A serine at the start of a helix marks this site on a Streptomyces acyl carrier protein: it lies in the Asp-Ser-Leu motif where such proteins carry their phosphopantetheine arm.

Target sequence: MSNPTHEQLYDRLVAVLQYLHDAPAEQLTPDATYAGLGVDSLTMVEISLRLERELGVEVTDTELSQDLSLAETVRLIESKLSADGPLHQTTA

Starting minibinder, 89 residues: SRVERELLALILQILALLRILKRASSDAEIEAILAEIIRLARQLFRKIRDEAETEEERRRYREEVRRILGPRMIVYDAAEKRLRRRRAQ

Backbone model:
Amino acid sequence: MSNPTHEQLYDRLVAVLQYLHDAPAEQLTPDATYAGLGVDSLTMVEISLRLERELGVEVTDTELSQDLSLAETVRLIESKLSADGPLHQTTA
Amino acid sequence: SRVERELLALILQILALLRILKRASSDAEIEAILAEIIRLARQLFRKIRDEAETEEERRRYREEVRRILGPRMIVYDAAEKRLRRRRAQ
């Protein structure tokens, strides 16, 4: 199984945001930041937990800051999927 | 219910930390309190995710948590922003 494409990850992130955050769909663009979209800290926690469940990546609150854009979030996820590789965990 | 009581306990702990955060003065103290609030918030939403029996129940719990905590998270946001500014200087 190959990793999801950038576009597949972006579509998932948008779907997660549409479920968790009440913003017009046209505002959910790659350059939009969570701060610009009005996403609060509680919703940031919910986003991180949803991404963990759906994608198996751990994204901390320090990594997923409100200054991040949606495109930057996808790139962060991509880097974690590449670093983790197969299911064999290297965690301590 | 048991889930509701457990959610309330976590909410009350977060509210107590928000009160302490209002009085906190050192950056180390503020950082520790912010981290603990987030840890508890993750437990809270994880519990809703894992222990709500239906999607409707999960949505109801989520809405109630946000109704209670949402307005008060302004305290958290202000402290985090202040800490971030001080470290950028």
């Amino acid at each position: 199984m190959s990793n999801p494409t950038h576009e597949q990850l972006y579509d998932r992130l948008v779907a997660v945001l549409q479920y968790l955050h009440d913003a017009p769909a046209e505002q959910l663009t790659p350059d939009a930041t969570y701060a610009g979209l009005g996403v609060d800290s509680l919703t940031m926690v919910e986003i991180s937990l949803r991404l963990e469940r759906e994608l198996g990546v751990e994204v901390t609150d320090t990594e997923l800051s409100q200054d991040l854009s949606l495109a930057e979030t996808v790139r962060l996820i991509e880097s974690k999927l590449s670093a983790d590789g197969p299911l064999h965990q290297t965690t301590a | 219910s048991r889930v509701e009581r457990e959610l309330l306990a976590l909410i009350l702990q977060i509210l107590a930390l928000l009160r302490i955060l209002k009085r906190a003065s050192s950056d180390a103290e503020i950082e520790a309190i912010l981290a603990e609030i987030i840890r508890l918030a993750r437990q809270l939403f994880r519990k809703i995710r894992d222990e709500a029996e239906t999607e409707e129940e999960r949505r109801r719990y989520r809405e109630e948590v946000r109704r209670i905590l949402g307005p008060r998270m302004i305290v958290y946001d202000a402290a985090e922003k202040r800490l971030r500014r001080r470290r950028a200087q």

The binder's second and third helices lay against the target helix running from that serine, Ser41, to Arg53. All structures and binding effects here, however plausible, were computed rather than measured. Each trial made one or two swaps in the parent sequence, the best binder so far, and swaps were carried forward only where stated.

## Trial 1: F45A and R84K

Binder Phe45, in helix 2, rested on target Leu42 and Glu46, while binder Arg84, in helix 3, grazed target Asp67. In the presence of F45A and R84K, predicted binding appeared greatly diminished. Ala45 only brushed target Val45 and Leu49, and Lys84 formed a salt bridge with Asp67. Losing the ring probably outweighed that gain, though neither swap was tested alone.

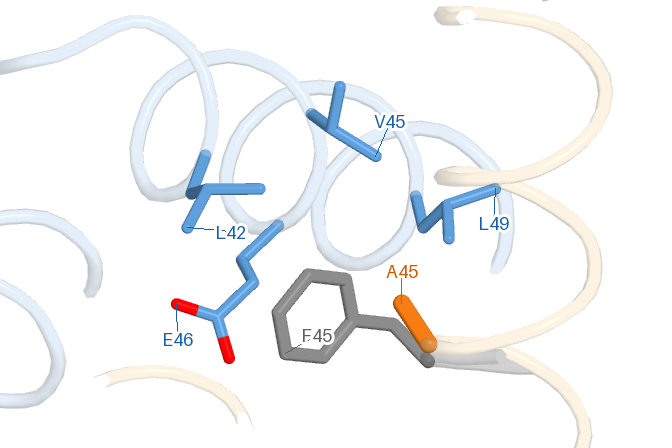
F45A, with the old side chain gray, the new one orange, and target Leu42, Val45, Glu46 and Leu49 blue. In every panel, a dashed line is a polar contact in that particular model; the text follows the consensus of the predictions, so the two can differ.

## Trial 2: Y76G

Binder Tyr76, in helix 3, lay against target Ser41. The thing to know about Y76G was that it weakened the modelled interaction. Glycine made no lasting contact, and its flexibility may also have loosened the helix.

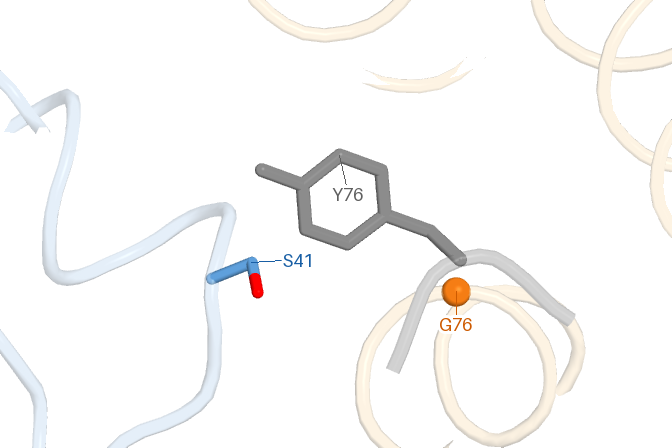
Y76G beside target Ser41.

## Trial 3: A41V

Binder Ala41, in helix 2, touched target Val45. Applied to the parent sequence, A41V was predicted to be roughly binding-neutral. Valine reached target Leu42 as well, but binder Ile38 lost contact with Val45, suggesting an even trade.

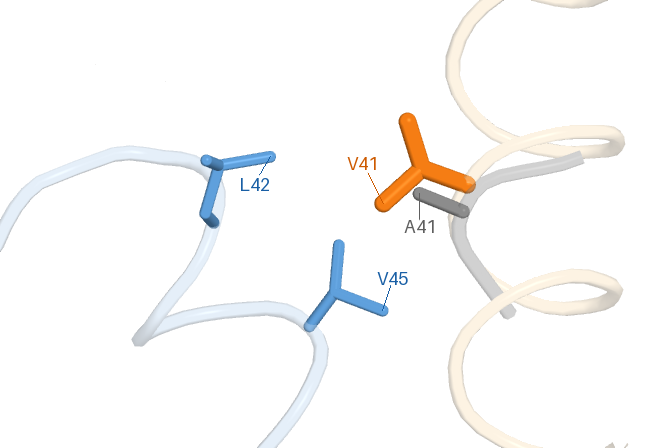
A41V with target Leu42 and Val45.

## Trial 4: R66H

Binder Arg66, in helix 3, formed salt bridges with target Asp40 and Glu46 and a hydrogen bond to Thr43. With R66H, computed affinity rose, and the swap was kept. Histidine nestled against target Leu42 and Thr43 and hydrogen-bonded to Glu46. A ring offering both packing and polarity apparently suited this spot better than a long, charged chain.

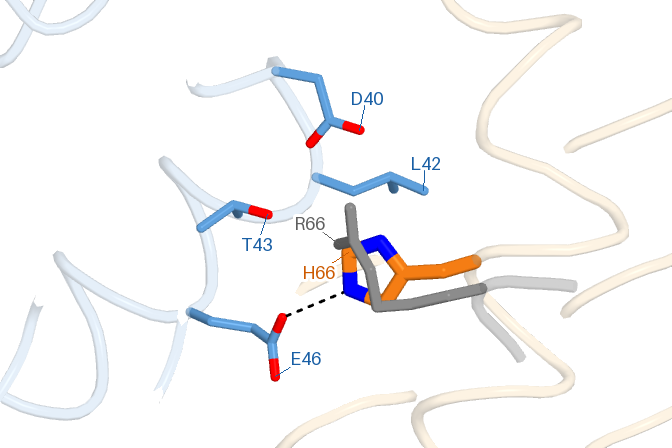
R66H among target Asp40, Leu42, Thr43 and Glu46.

## Trial 5: F45R

Arginine replaced binder Phe45, which covered target Leu42 and Glu46. In its presence, predicted binding appeared sharply reduced. No reliable bound arrangement emerged, perhaps because a charge was costly to bury on this largely nonpolar patch.

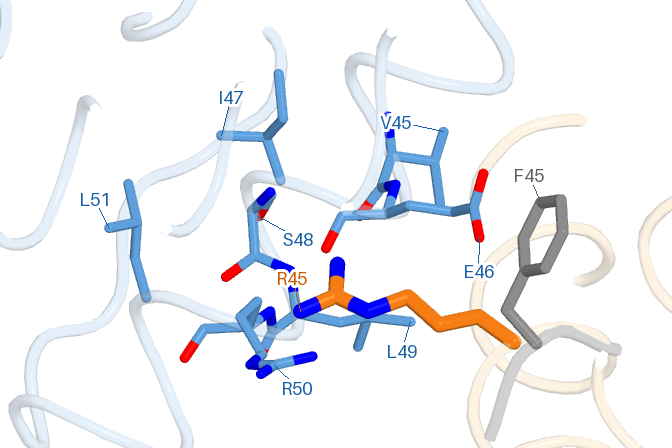
The F45R variant laid onto the earlier pose, with target residues Val45 through Leu51.

## Trial 6: R87I

Binder Arg87, near the end of helix 3, had no stable target partner. R87I left the modelled interaction essentially alone. Isoleucine found no partner either, as expected outside the interface.

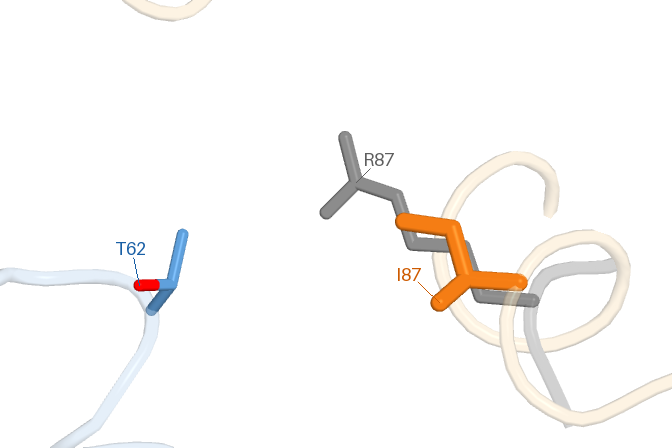
R87I with target Thr62.

## Trial 7: I38M and R84K

Binder Ile38, in helix 2, touched target Asp61, and binder Arg84 now paired with target Asp67. Applied together, I38M and R84K disfavored predicted binding. Lysine kept the salt bridge and methionine added target Val45, but binder Arg42 lost its packing against target Leu49. These contacts did not clearly explain the decline.

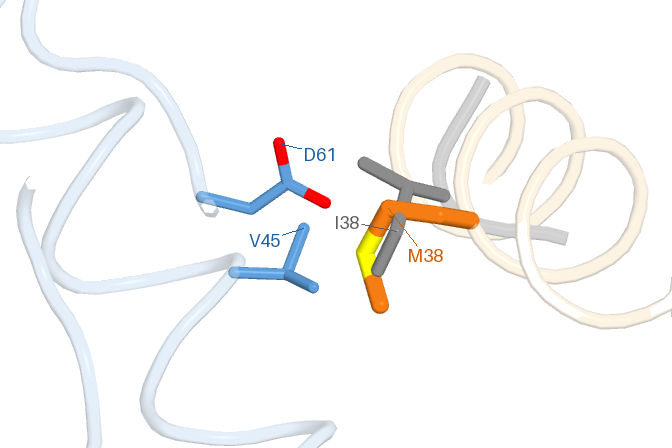
I38M with target Val45 and Asp61.

## Trial 8: R42K and M73R

Binder Arg42, in helix 2, lay across target Val45 and Leu49, hydrogen-bonded to Ser48 and paired with Glu52. Binder Met73, in helix 3, touched target Leu42. With R42K and M73R, computed affinity fell steeply. Lysine retained the packing but neither polar link, while Arg73 met target Asp40 instead of Leu42. Either loss could have been responsible.

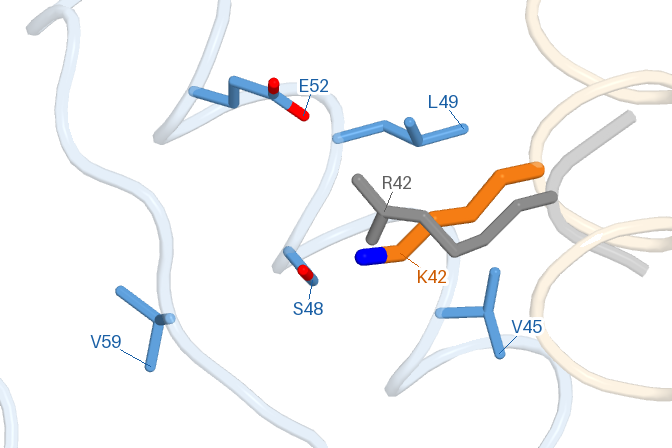
R42K with target Val45, Ser48, Leu49, Glu52 and Val59.

## Trial 9: R62L

Binder Arg62, in helix 3, pressed against target Leu20 and Glu46, hydrogen-bonding to the former's backbone and forming a salt bridge with the latter. In the presence of R62L, predicted binding appeared much weaker. Leucine merely skimmed Glu46, presumably lacking the reach and polarity to link the two.

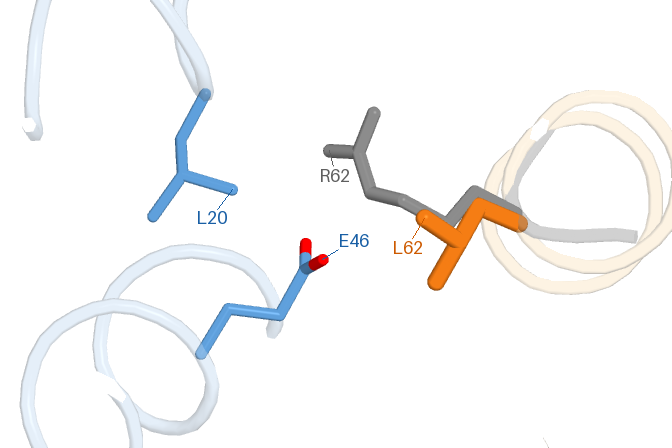
R62L with target Leu20 and Glu46.

## Trial 10: R42S

Serine replaced binder Arg42, which engaged target Val45, Ser48, Leu49 and Glu52. The point about R42S was that it weakened the modelled interaction. Serine scarcely reached Val45 and Leu49 and seemed too short for either polar link.

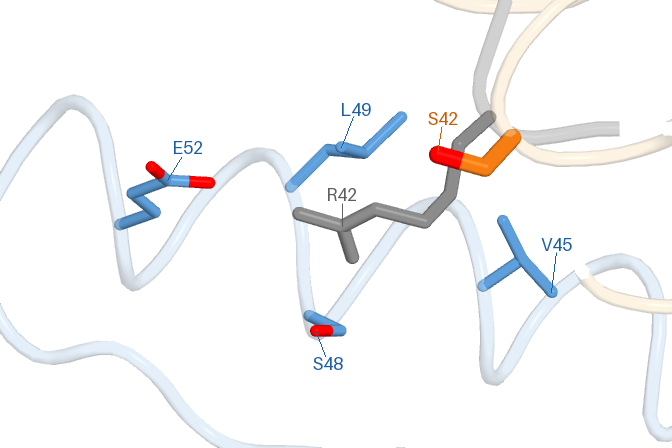
R42S with target Val45, Ser48, Leu49 and Glu52.

## Trial 11: R49L and R59Q

Binder Arg49, in helix 2, sat against the similarly charged target Arg53, while binder Arg59, in helix 3, had no steady contact. Applied to the parent sequence, R49L and R59Q favored predicted binding, and both were kept. The new leucine met target Leu49, and glutamine packed against and hydrogen-bonded to target Tyr19, which binder Glu55 now also leaned on. Relieved repulsion and added contacts may both have helped, but the swaps were not separated.

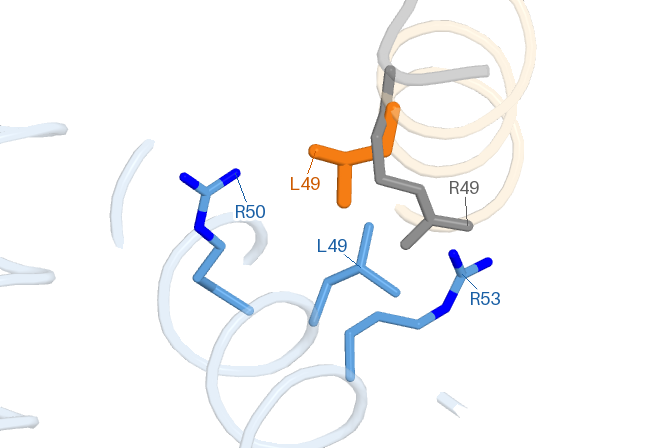
R49L with target Leu49, Arg50 and Arg53.

## Trial 12: R42L

Binder Arg42 still touched target Val45 and bonded to Ser48 and Glu52. With R42L, computed affinity dropped sharply. Leucine settled on target Leu42 and Val45, and the binder shifted. Its Arg46 took over the old arginine's partners, but its Ile38, Ala41 and Asp50 lost contacts, suggesting that Arg42 had kept helix 2 in register.

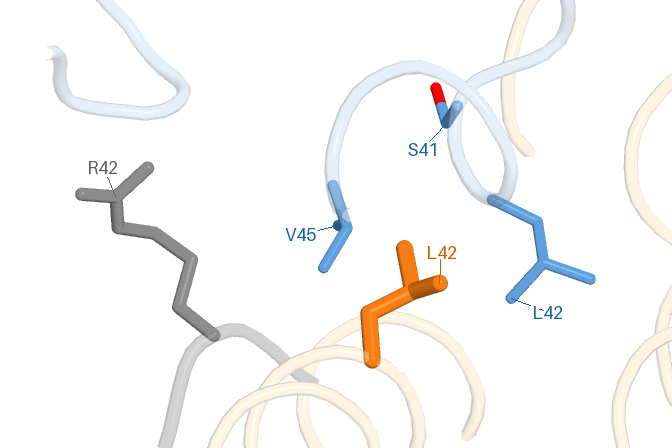
R42L, with the old binder laid onto the new pose, near target Ser41, Leu42 and Val45.

## Trial 13: F45Y

This swap added a hydroxyl to binder Phe45, the ring on target Leu42 and Glu46. In the presence of F45Y, predicted binding appeared diminished. Tyrosine kept both contacts and added target Val45, so the contacts offered no explanation; partly burying the hydroxyl may have been costly.

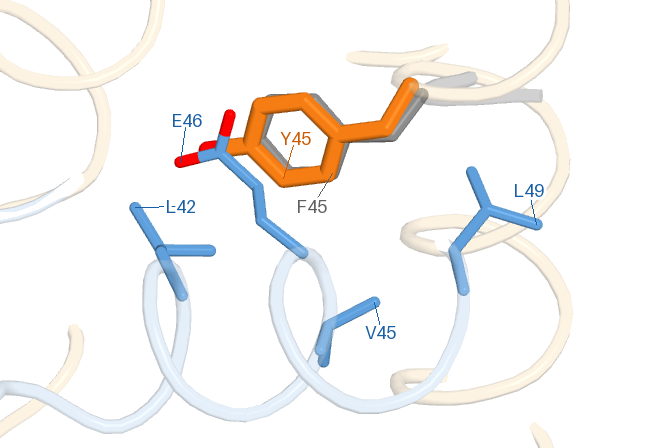
F45Y with target Leu42, Val45, Glu46 and Leu49.

## Trial 14: R62K and D77N

Binder Arg62 linked target Leu20 and Glu46, and binder Asp77, in helix 3, hydrogen-bonded to target Ser41. Together, R62K and D77N greatly weakened the modelled interaction. Asparagine preserved the hydrogen bond. Lysine still paired with Glu46 but lost Leu20 and lay near the positive target Arg50, a plausible cause, although D77N may have contributed.

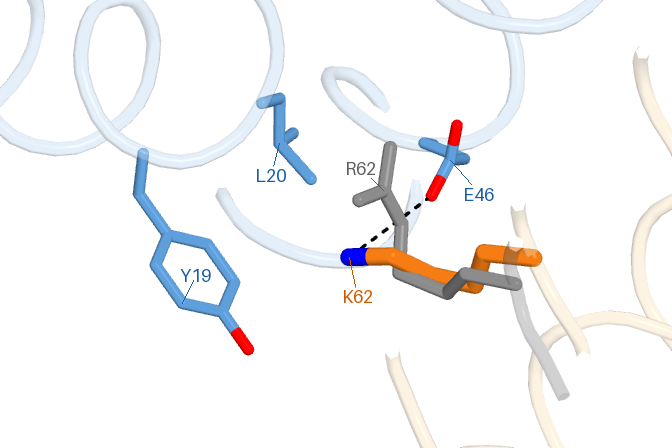
R62K with target Tyr19, Leu20 and Glu46.

## Trial 15: A41G and R42L

Binder Ala41 and Arg42 both touched target Val45, and the arginine also held target Ser48 and Glu52. Applied to the parent sequence, A41G and R42L strongly disfavored predicted binding. The binder could not be placed with confidence. Glycine may have compounded the damage seen with R42L alone.

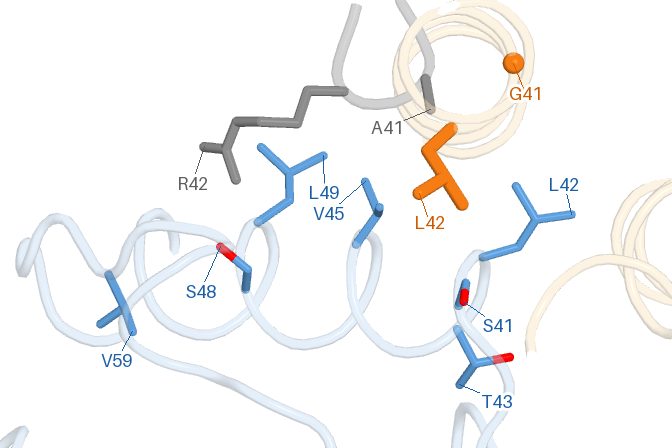
The A41G and R42L variant laid onto the earlier pose, near target Leu42, Val45, Ser48 and Leu49.

## Trial 16: E63R and H66Y

Binder Glu63, in helix 3, had no stable contact, while binder His66 engaged target Leu42, Thr43 and Glu46. With E63R and H66Y, computed affinity stayed about where it was. Arg63 found no partner. Tyrosine packed against Leu42 and Glu46 and hydrogen-bonded to all three target residues, but binder Gln59 lost its packing on target Tyr19. Another polar ring thus seemed acceptable here.

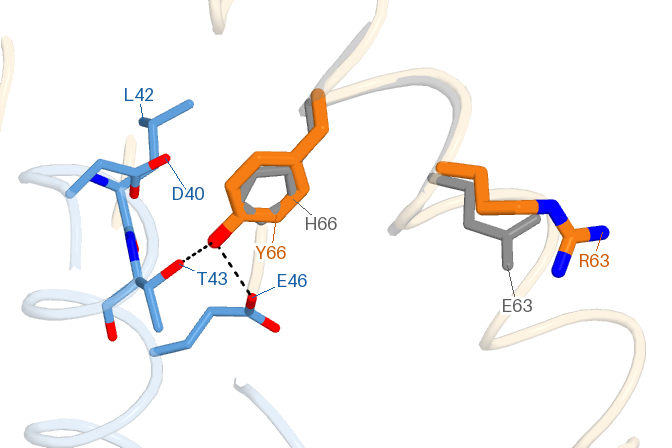
H66Y and E63R with target Asp40, Leu42, Thr43 and Glu46.

## Trial 17: F45R

Binder Phe45, still on target Leu42 and Glu46, became arginine in the updated parent sequence. In the presence of F45R, predicted binding again appeared greatly diminished. No dependable pose emerged, consistent with a need for a nonpolar ring.

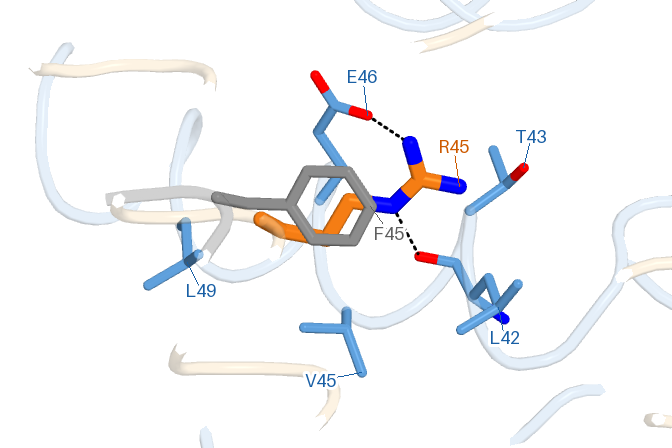
F45R with target Leu42, Thr43, Val45, Glu46 and Leu49.

## Trial 18: F45A and R62A

Binder Phe45 and Arg62 shared target Glu46 and touched target Leu42 and Leu20, respectively. The thing to know about F45A with R62A was that it severely weakened the modelled interaction. Both alanines hardly reached the target, and new contacts elsewhere in helix 2 apparently could not compensate.

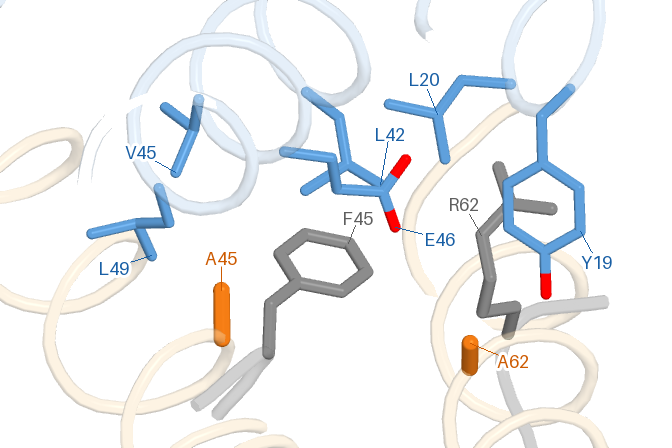
F45A and R62A with target Tyr19, Leu20, Leu42, Val45, Glu46 and Leu49.

## What the target wanted

The best design carried R66H, R49L and R59Q and was predicted to bind far better than the start, in a confidently modelled complex.

Final sequence: SRVERELLALILQILALLRILKRASSDAEIEAILAEIIRLARQLFRKILDEAETEEERQRYREEVHRILGPRMIVYDAAEKRLRRRRAQ

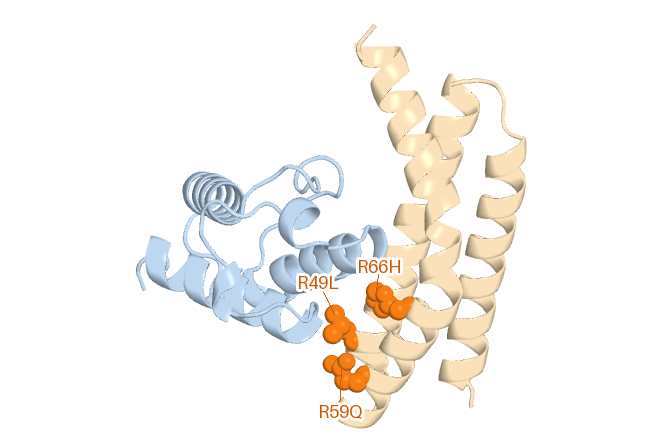
The final complex, with the target pale blue, the binder pale orange and the changed side chains as orange spheres.

The predictions favored three binder anchors: phenylalanine at 45 on target Leu42 and Glu46, arginine at 42 reaching target Ser48 and Glu52, and arginine at 62 joining target Leu20 and Glu46. They also favored a hydrogen-bonding ring at 66, tyrosine over glycine at 76 and, as a pair, leucine at 49 and glutamine at 59, facing target Leu49 and Tyr19. They disfavored shrinking binder Phe45, giving that position a hydroxyl or charge, and shortening either anchoring arginine.